Target, a beta-glucanase from Gammaproteobacteria: MNKILTFFATALLAIGCSSTLSPQAPATQAPAVLDYGDHTSQTLTTNAWKALIAGNYEHAIKYTEKCAELYEDRARAMQASLKAKAHIDKVHDYWALNDVGTSYFIKGEALTKLGKKNEAVAAYKVVRDELFYAQAWDPKGWFWSPADAAYPKINALSGDF

Starting design, a 63-residue minibinder: QAYRRFTREEAERLSRRYFEELGVEDVEAKVEDFLEMFDSGFEIYRDMAQASARTIRRYLASQ

This is the structural model for those sequences.
């Protein structure tokens, strides 16, 4: 197994860099159109994580929504094809399931940070209840279950088990 | 209970067994990496480490 799709920042770099920032012209109105890159699920989930870590919660949500728009049907087919989480040797085969499931978890995190509690619960419930065989790769060398991570998040936000 | 938080000792034991079973080159380095995430000052990383420990326990139980 040589290629694992990963999307986790290895370390939070606290760079107290004093750089010269040009003031933006006033009248900046709408957010710029996001760059979705090559539109692969890997790029979209990687960018969603980067946006979340940077505190760009609305951008994180947009990346996760694009990932779901393009790949959720495949993710659901992969979920339906499984009777248990895939064995570690086959986890990569379920790339759409993994990345869409992870995207719903990221969306839950971003919505929580925006104070949108009910929407966050709804996002977490998709991965907990519908995409629960998704497995996310940590670049330091292990998998984790976004559904398992979502469960206590839902409980904390709603008291739902 | 399945969603009770793991102690650090449990996480160390589980991750060591996991990396040993996978046959990684430097088990101790991987355990240290895992525990660094487990001990992170950032809640999201601690939560991900807890979810990772649950995944590892499930994998080891299925062997």
């Amino acid at each position: 197994m040589n290629k694992i799709l990963t999307f986790f920042a290895t370390a939070l770099l606290a760079i107290g860099c004093s750089s010269t920032l040009s003031p933006q012209a006033p009248a900046t109105q709408a957010p710029a159109v996001l760059d979705y890159g090559d539109h692969t699920s890997q790029t979209l989930t990687t960018n969603a994580w980067k946006a979340l870590i940077a505190g760009n919660y609305e951008h994180a949500i947009k990346y996760t929504e694009k990932c779901a728009e393009l790949y959720e049907d495949r993710a659901r087919a992969m979920q339906a094809s499984l009777k248990a989480k895939a064995h570690i040797d086959k986890v990569h085969d379920y790339w759409a399931l993994n990345d869409v499931g992870t995207s719903y978890f990221i969306k839950g995190e971003a919505l929580t940070k925006l104070g949108k509690k009910n929407e966050a619960v709804a996002a977490y419930k998709v991965v907990r209840d519908e995409l629960f065989y998704a497995q996310a790769w940590d670049p330091k060398g292990w998998f984790w279950s976004p559904a398992d991570a979502a469960y206590p998040k839902i409980n904390a936000l709603s008291g739902d088990f | 209970q399945a969603y009770r938080r793991f102690t650090r000792e449990e996480a160390e034991r589980l991750s060591r067994r996991y990396f040993e079973e996978l046959g990684v080159e430097d088990v101790e380095a991987k355990v240290e990496d895992f525990l660094e995430m487990f001990d992170s000052g950032f809640e999201i990383y601690r939560d991900m480490a807890q979810a990772s420990a649950r995944t590892i326990r499930r994998y080891l139980a299925s062997q």

The site centers on the target's W142 and W144, with K85, K140, E109, D148 and K153 supplying charges around them. The binder's first two helices gather around W142, while its third runs across W144 and the target helix bearing D148 and K153. All structures and binding outcomes here are computed predictions, with nothing measured.

Trial 1 makes D47V in the binder's third helix, where the aspartate forms a salt bridge with the target's K153. Predicted affinity falls sharply. The variant cannot be placed reliably on the target, probably because valine offers the lysine no negative charge.

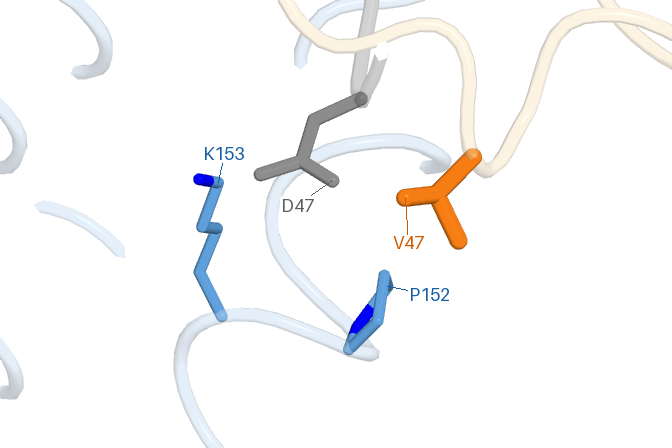
D47V near the target's P152 and K153, with the old side chain gray, the new one orange and target residues blue. Throughout, dashed lines are the polar contacts of just the one model drawn; some don't hold up in repeat predictions, and the text doesn't count them.

Trial 2 combines Y18F, K30M and S52M. Y18 grazes the target's I88 and G141 to F143, K30 hydrogen-bonds to the backbone of its K140, and S52 hydrogen-bonds to its W142. The variant is predicted to bind far worse, and its position is uncertain. Methionine may be too large beside W142, but the mutations cannot be separated.

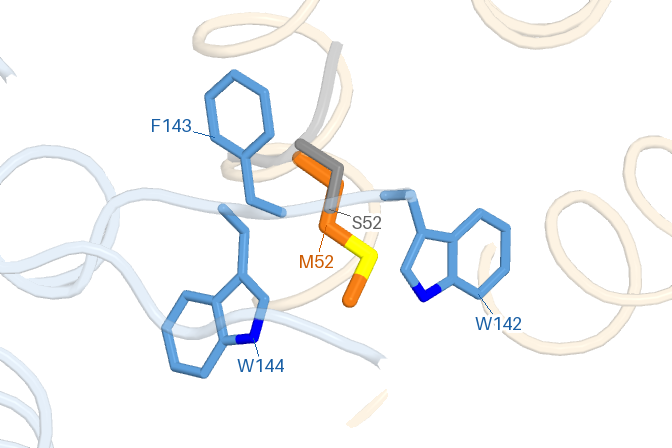
S52M beside the target's W142, F143 and W144.

Trial 3 brings E36R, Y45R and D47S. The binder's E36 and D47 form salt bridges with the target's K140 and K153, and Y45 rests against its F8. Together they are expected to reduce affinity greatly. No dependable binding arrangement emerges. Removing two acids and adding two arginines plausibly leaves the binder poorly matched to those lysines.

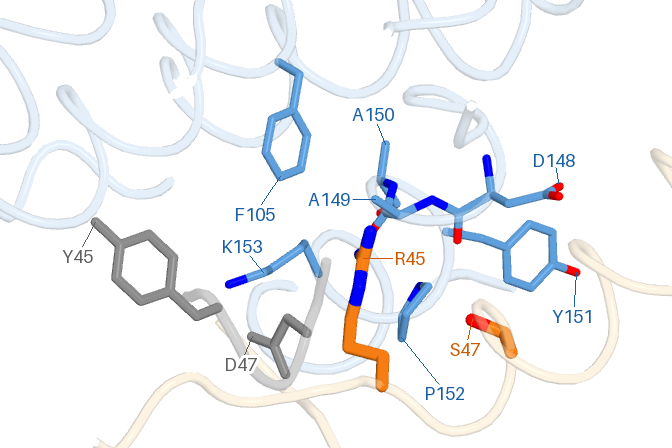
Y45R and D47S, overlaid on the earlier pose, near the target's F105, Y151 and K153.

Trial 4 tests D47T alone, again replacing the partner of the target's K153. This is predicted to impair binding severely, leaving the complex ill defined. Threonine is polar yet fares like valine, suggesting that the position needs the charge, although both replacements also branch near the backbone, which suits helices poorly.

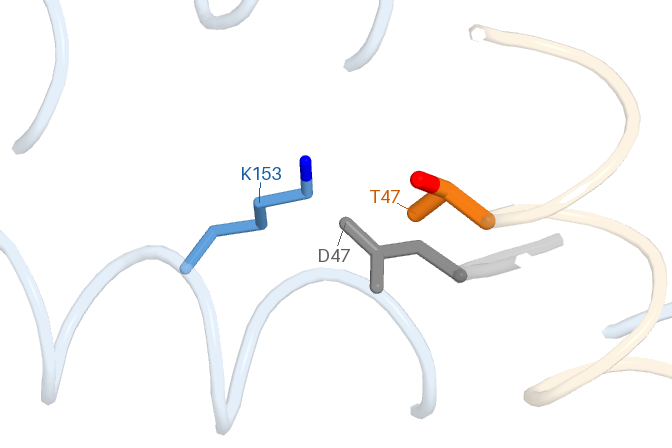
D47T beside the target's K153.

Trial 5 introduces I44K, A51Y and R58E. I44 lies against the target's E109 and A51 against its A149, while R58 pairs with its D148 but sits near the like charge of its K85. Predicted affinity drops steeply, and no trustworthy pose remains. Tyrosine may crowd the space alanine occupied, and glutamate could repel D148, though neither is tested alone.

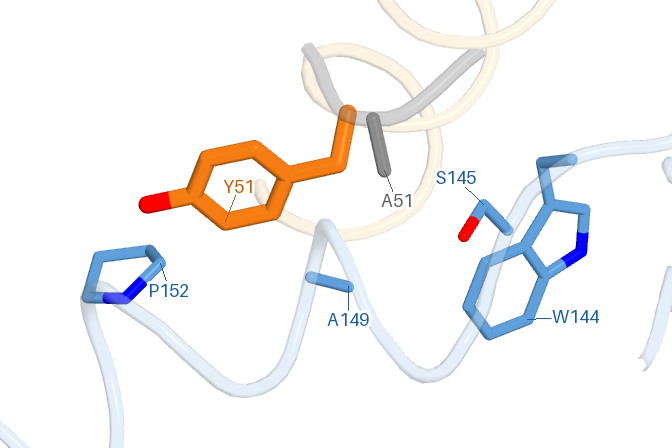
A51Y among the target's W144, S145, A149 and P152.

Trial 6 makes K30Y, F42L and Y45M. K30 bonds to the backbone of the target's K140, loop residue F42 has no lasting contact, and Y45 touches the target's F8. Predicted affinity is about the same, so the starting design is kept. Y30 only brushes K140, and neither L42 nor M45 holds a steady contact. The binder's E36 loses its salt bridge with K140, while Y18 gains a hydrogen bond to the backbone of the target's G141. The lost contacts appear dispensable, or are offset by that gain.

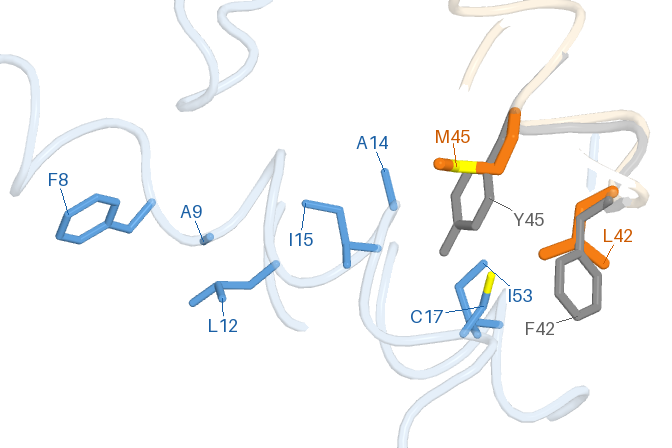
Y45M and F42L near the target's F8, L12 and I53.

Trial 7 joins Y3L, I44S and T55V. Y3 leans on the target's D148 and Y151, I44 on its E109, and T55 on its W144, also hydrogen-bonding to the backbone of its S145. The design is predicted to bind much worse and cannot be confidently positioned. Valine lacks threonine's hydroxyl and the other replacements are smaller, so several losses may add up.

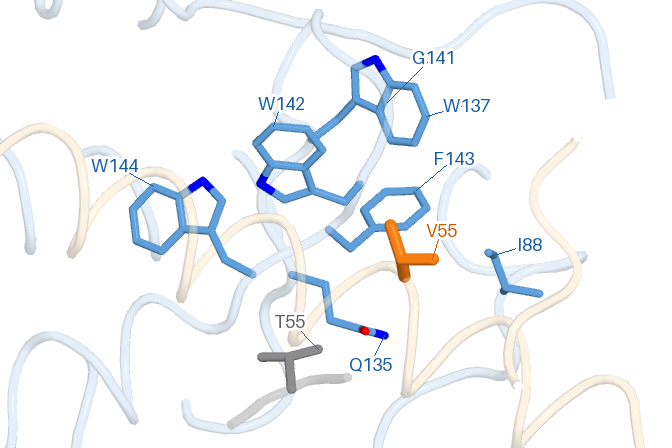
T55V, overlaid on the earlier pose, near the target's W142, F143 and W144.

Trial 8 is R58N, replacing the arginine between the target's D148 and K85. The mutation is expected to leave affinity essentially unchanged and is not kept. Asparagine makes only slight contact with D148. Losing the salt bridge and relieving the repulsion from K85 may roughly cancel.

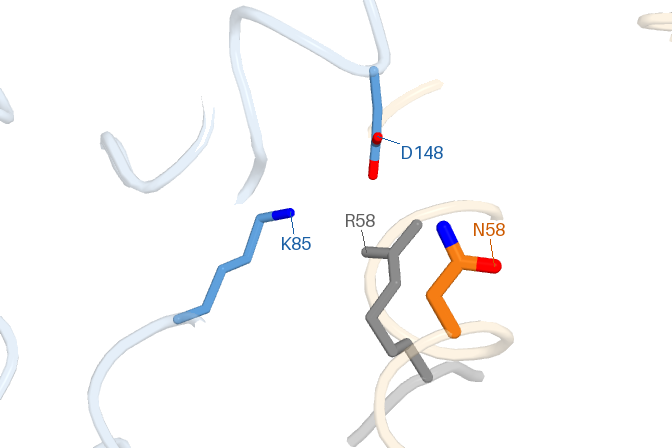
R58N with the target's K85 and D148.

Trial 9 makes Y45S, A51H and R54K. Y45 meets the target's F8 and A51 its A149, while R54 skims its D148 and P152. A large fall in predicted affinity follows, with no settled pose. Since the F8 contact was lost harmlessly in trial 6 and R54K keeps the charge, the bulkier residue at 51 is a reasonable suspect.

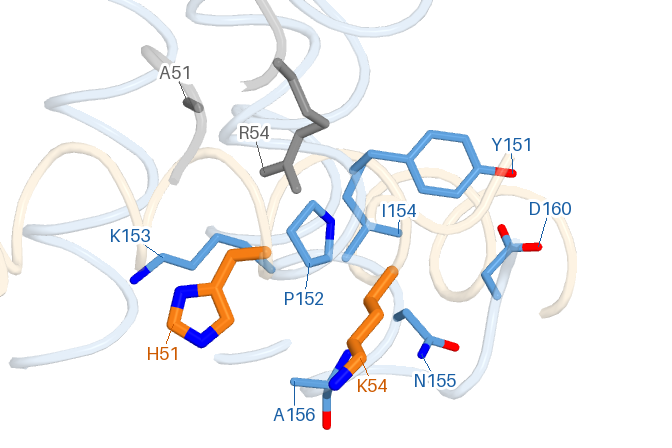
A51H and R54K, overlaid on the earlier pose, near the target's Y151, P152 and K153.

Trial 10 is R58Q, again replacing the arginine that attracts the target's D148 and repels its K85. Predicted affinity rises greatly, and this becomes the best design so far. Q58 hydrogen-bonds to K85. Elsewhere, the binder's Y3 gains a hydrogen bond to D148, and Y18 and T55 settle against the target's I88 and F143 respectively. Glutamine is one carbon longer than asparagine, which likely lets it turn an unfavorable neighbor into a partner.

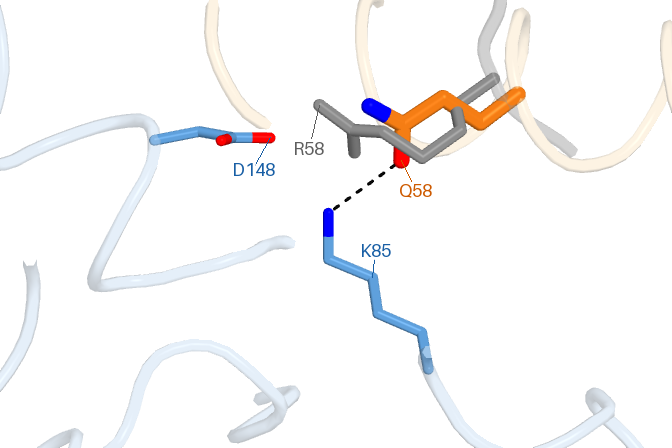
R58Q with the target's K85 and D148.

Trial 11, built on the R58Q design, makes I44T where isoleucine rests on the target's E109. It is predicted to impair binding heavily, and the binder's placement becomes unreliable. Threonine keeps the branching but is smaller and more polar, so isoleucine's nonpolar bulk probably matters, even beside a glutamate.

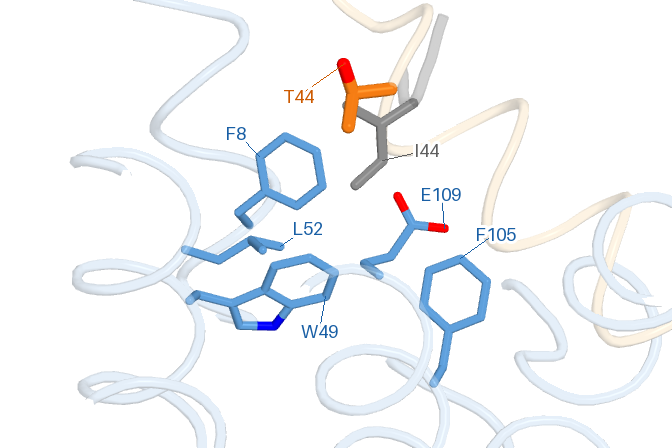
I44T, overlaid on the earlier pose, near the target's W49, L52, F105 and E109.

Trial 12 tests M37V in the second helix, where methionine lies against the target's W142. The variant is predicted to bind worse. Valine still touches W142 and adds contact with the target's K140, so the contacts alone do not explain the decline. A flexible methionine may fit the ring more closely.

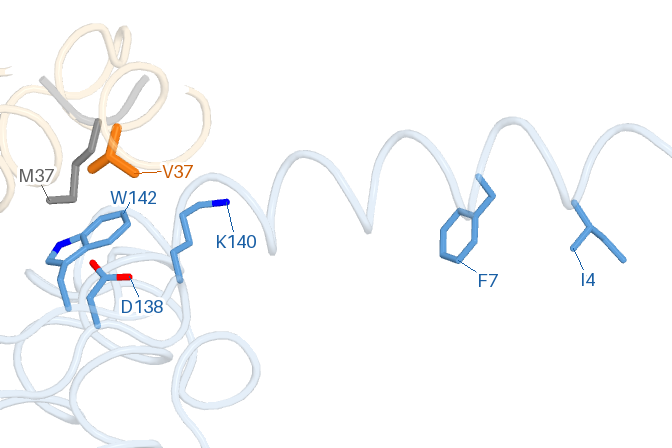
M37V near the target's D138, K140 and W142.

Trial 13 makes Q58L, replacing the glutamine that hydrogen-bonds to the target's K85. This is expected to reduce affinity substantially. The binder adopts a different pose, in which L58 just grazes the target's I88. Losing contact with K85 may remove an anchor for this end of the helix.

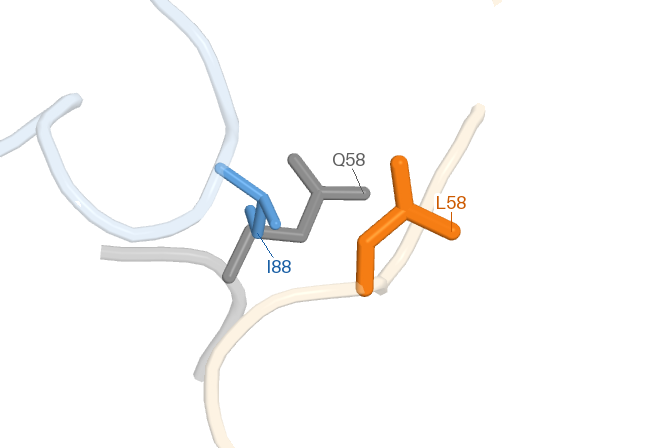
Q58L near the target's I88, with the old binder overlaid on the variant's pose.

Trial 14 combines D33E, S52A and Q58Y. D33 touches the target's W142 and forms a salt bridge with its K140, S52 hydrogen-bonds to W142, and Q58 to K85. The set is predicted to improve binding greatly, and all three mutations are carried into the new best design so far. E33 only brushes K140 and W142, A52 nestles against W142 and W144, and Y58 lies against K85. The binder's Y59 now hydrogen-bonds to the target's Q135 and the backbone of its A86, while Y18 loses its packing with W142 and L22 with I88. A small nonpolar residue at the tryptophans and a ring along the lysine are both plausible gains, but no mutation can take sole credit.

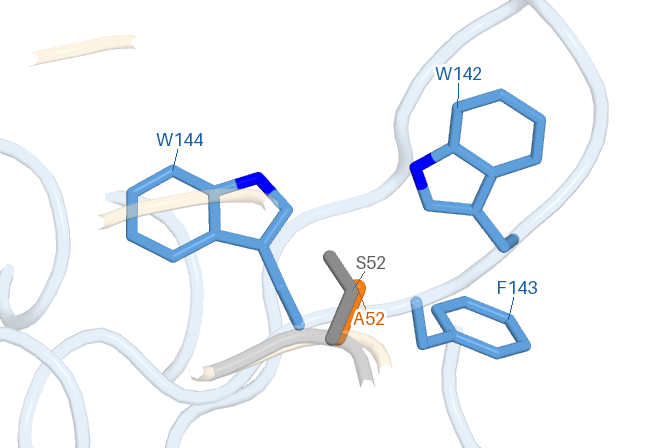
S52A beside the target's W142, F143 and W144.

Trial 15 adds F34Q, A51Y and A52W to that design. F34 contacts the target's W142, A51 its W144, D148 and A149, and A52 both tryptophans. Predicted affinity falls a long way, and no convincing complex forms. Two large rings probably cannot fit where the alanines sit, and glutamine also gives up an aromatic contact.

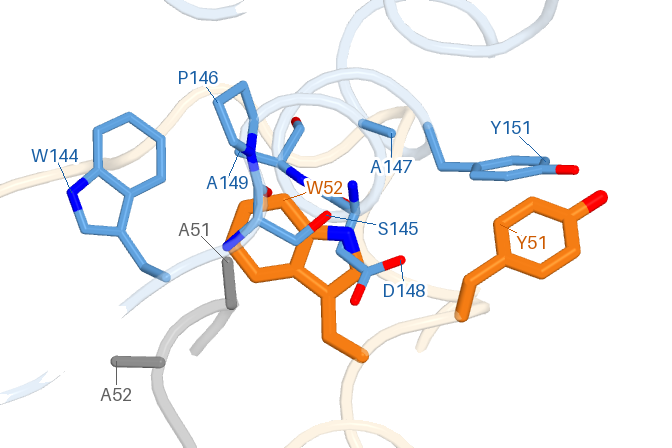
A51Y and A52W, overlaid on the earlier pose, near the target's W144, D148 and A149.

Trial 16 makes F19M, E43Y and Y45V. F19 presses against the target's W142, while E43 and Y45 lightly touch its K153 and I53 respectively. The variant is predicted to bind far worse, with its placement in doubt. F19 has the firmest contact to lose, though removing an acid near K153 could also contribute.

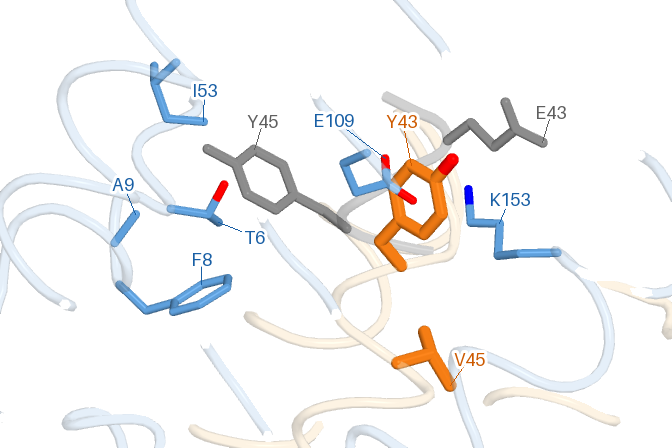
Y45V and E43Y, overlaid on the earlier pose, near the target's F8, I53 and K153.

Trial 17 tests A51L alone, at the alanine tucked against the target's W144, D148 and A149. The mutation is expected to reduce affinity drastically, and the model finds no reliable fit. Even a nonpolar side chain seems too large here, consistent with the tyrosine and histidine variants.

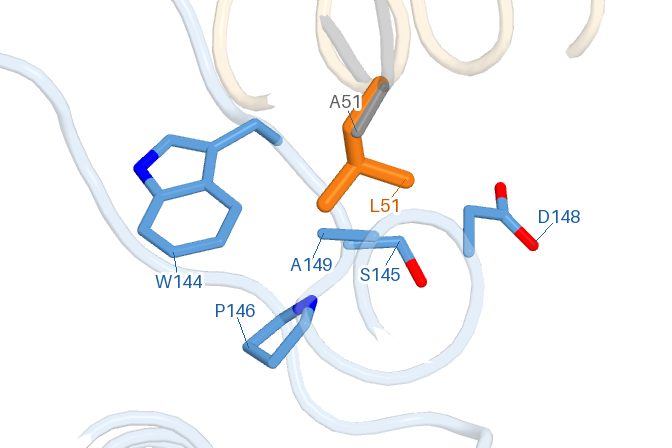
A51L, overlaid on the earlier pose, near the target's W144, D148 and A149.

Trial 18 brings L22M, R54H and Y59I. L22 has no persistent contact, R54 rests on the target's D148, and Y59 lies against its I88 and Q135, hydrogen-bonding to Q135 and the backbone of A86. Predicted affinity falls markedly. M22 reaches I88, but H54 only skims D148, I59 merely grazes I88, and the binder's Y3 loses its hydrogen bond to D148. The lost polar contacts likely outweigh the added packing.

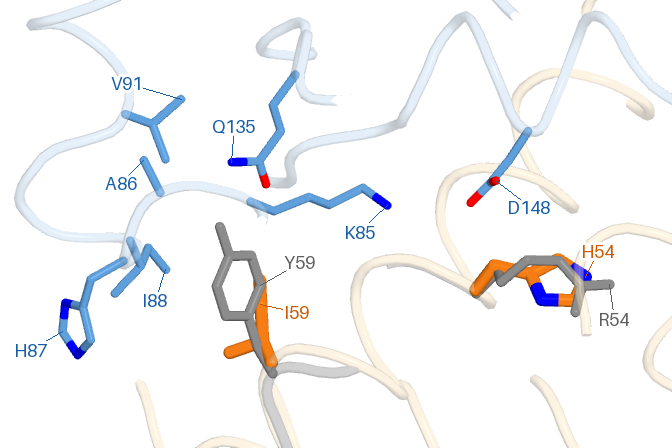
Y59I and R54H near the target's A86, I88, Q135 and D148.

The best design overall comes from trial 14. It differs from the start by D33E, S52A and R58Y, has a confidently modelled interface, and is predicted to bind far better.

Final design: QAYRRFTREEAERLSRRYFEELGVEDVEAKVEEFLEMFDSGFEIYRDMAQAAARTIRYYLASQ

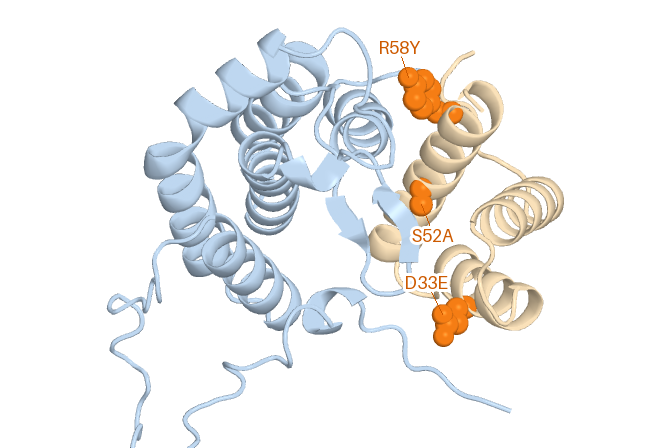
The final complex, with the target pale blue, the binder pale orange and side chains that differ from the start as orange spheres.

Against this target, the predictions favor a nonpolar surface over W142 and W144. The binder's F19, F34 and M37 surround W142, with methionine preferred to valine at 37, and alanines at 51 and 52 let the third helix lie close. Along that helix, the predictions favor isoleucine at 44 and aspartate at 47, opposite the target's K153. At 58 they favor an uncharged side chain that engages the target's K85, either glutamine or, alongside the mutations at 33 and 52, tyrosine. The hydrogen bonds of the binder's Y3, T55 and Y59 also look worth keeping, though these residues were changed only in combinations.

The changes predicted to harm binding most clearly are enlarging position 51, removing the acid at 47, putting threonine at 44 and placing leucine at 58. Bulk at 52 is also suspect, while positions 30, 42 and 45 appear to tolerate some change.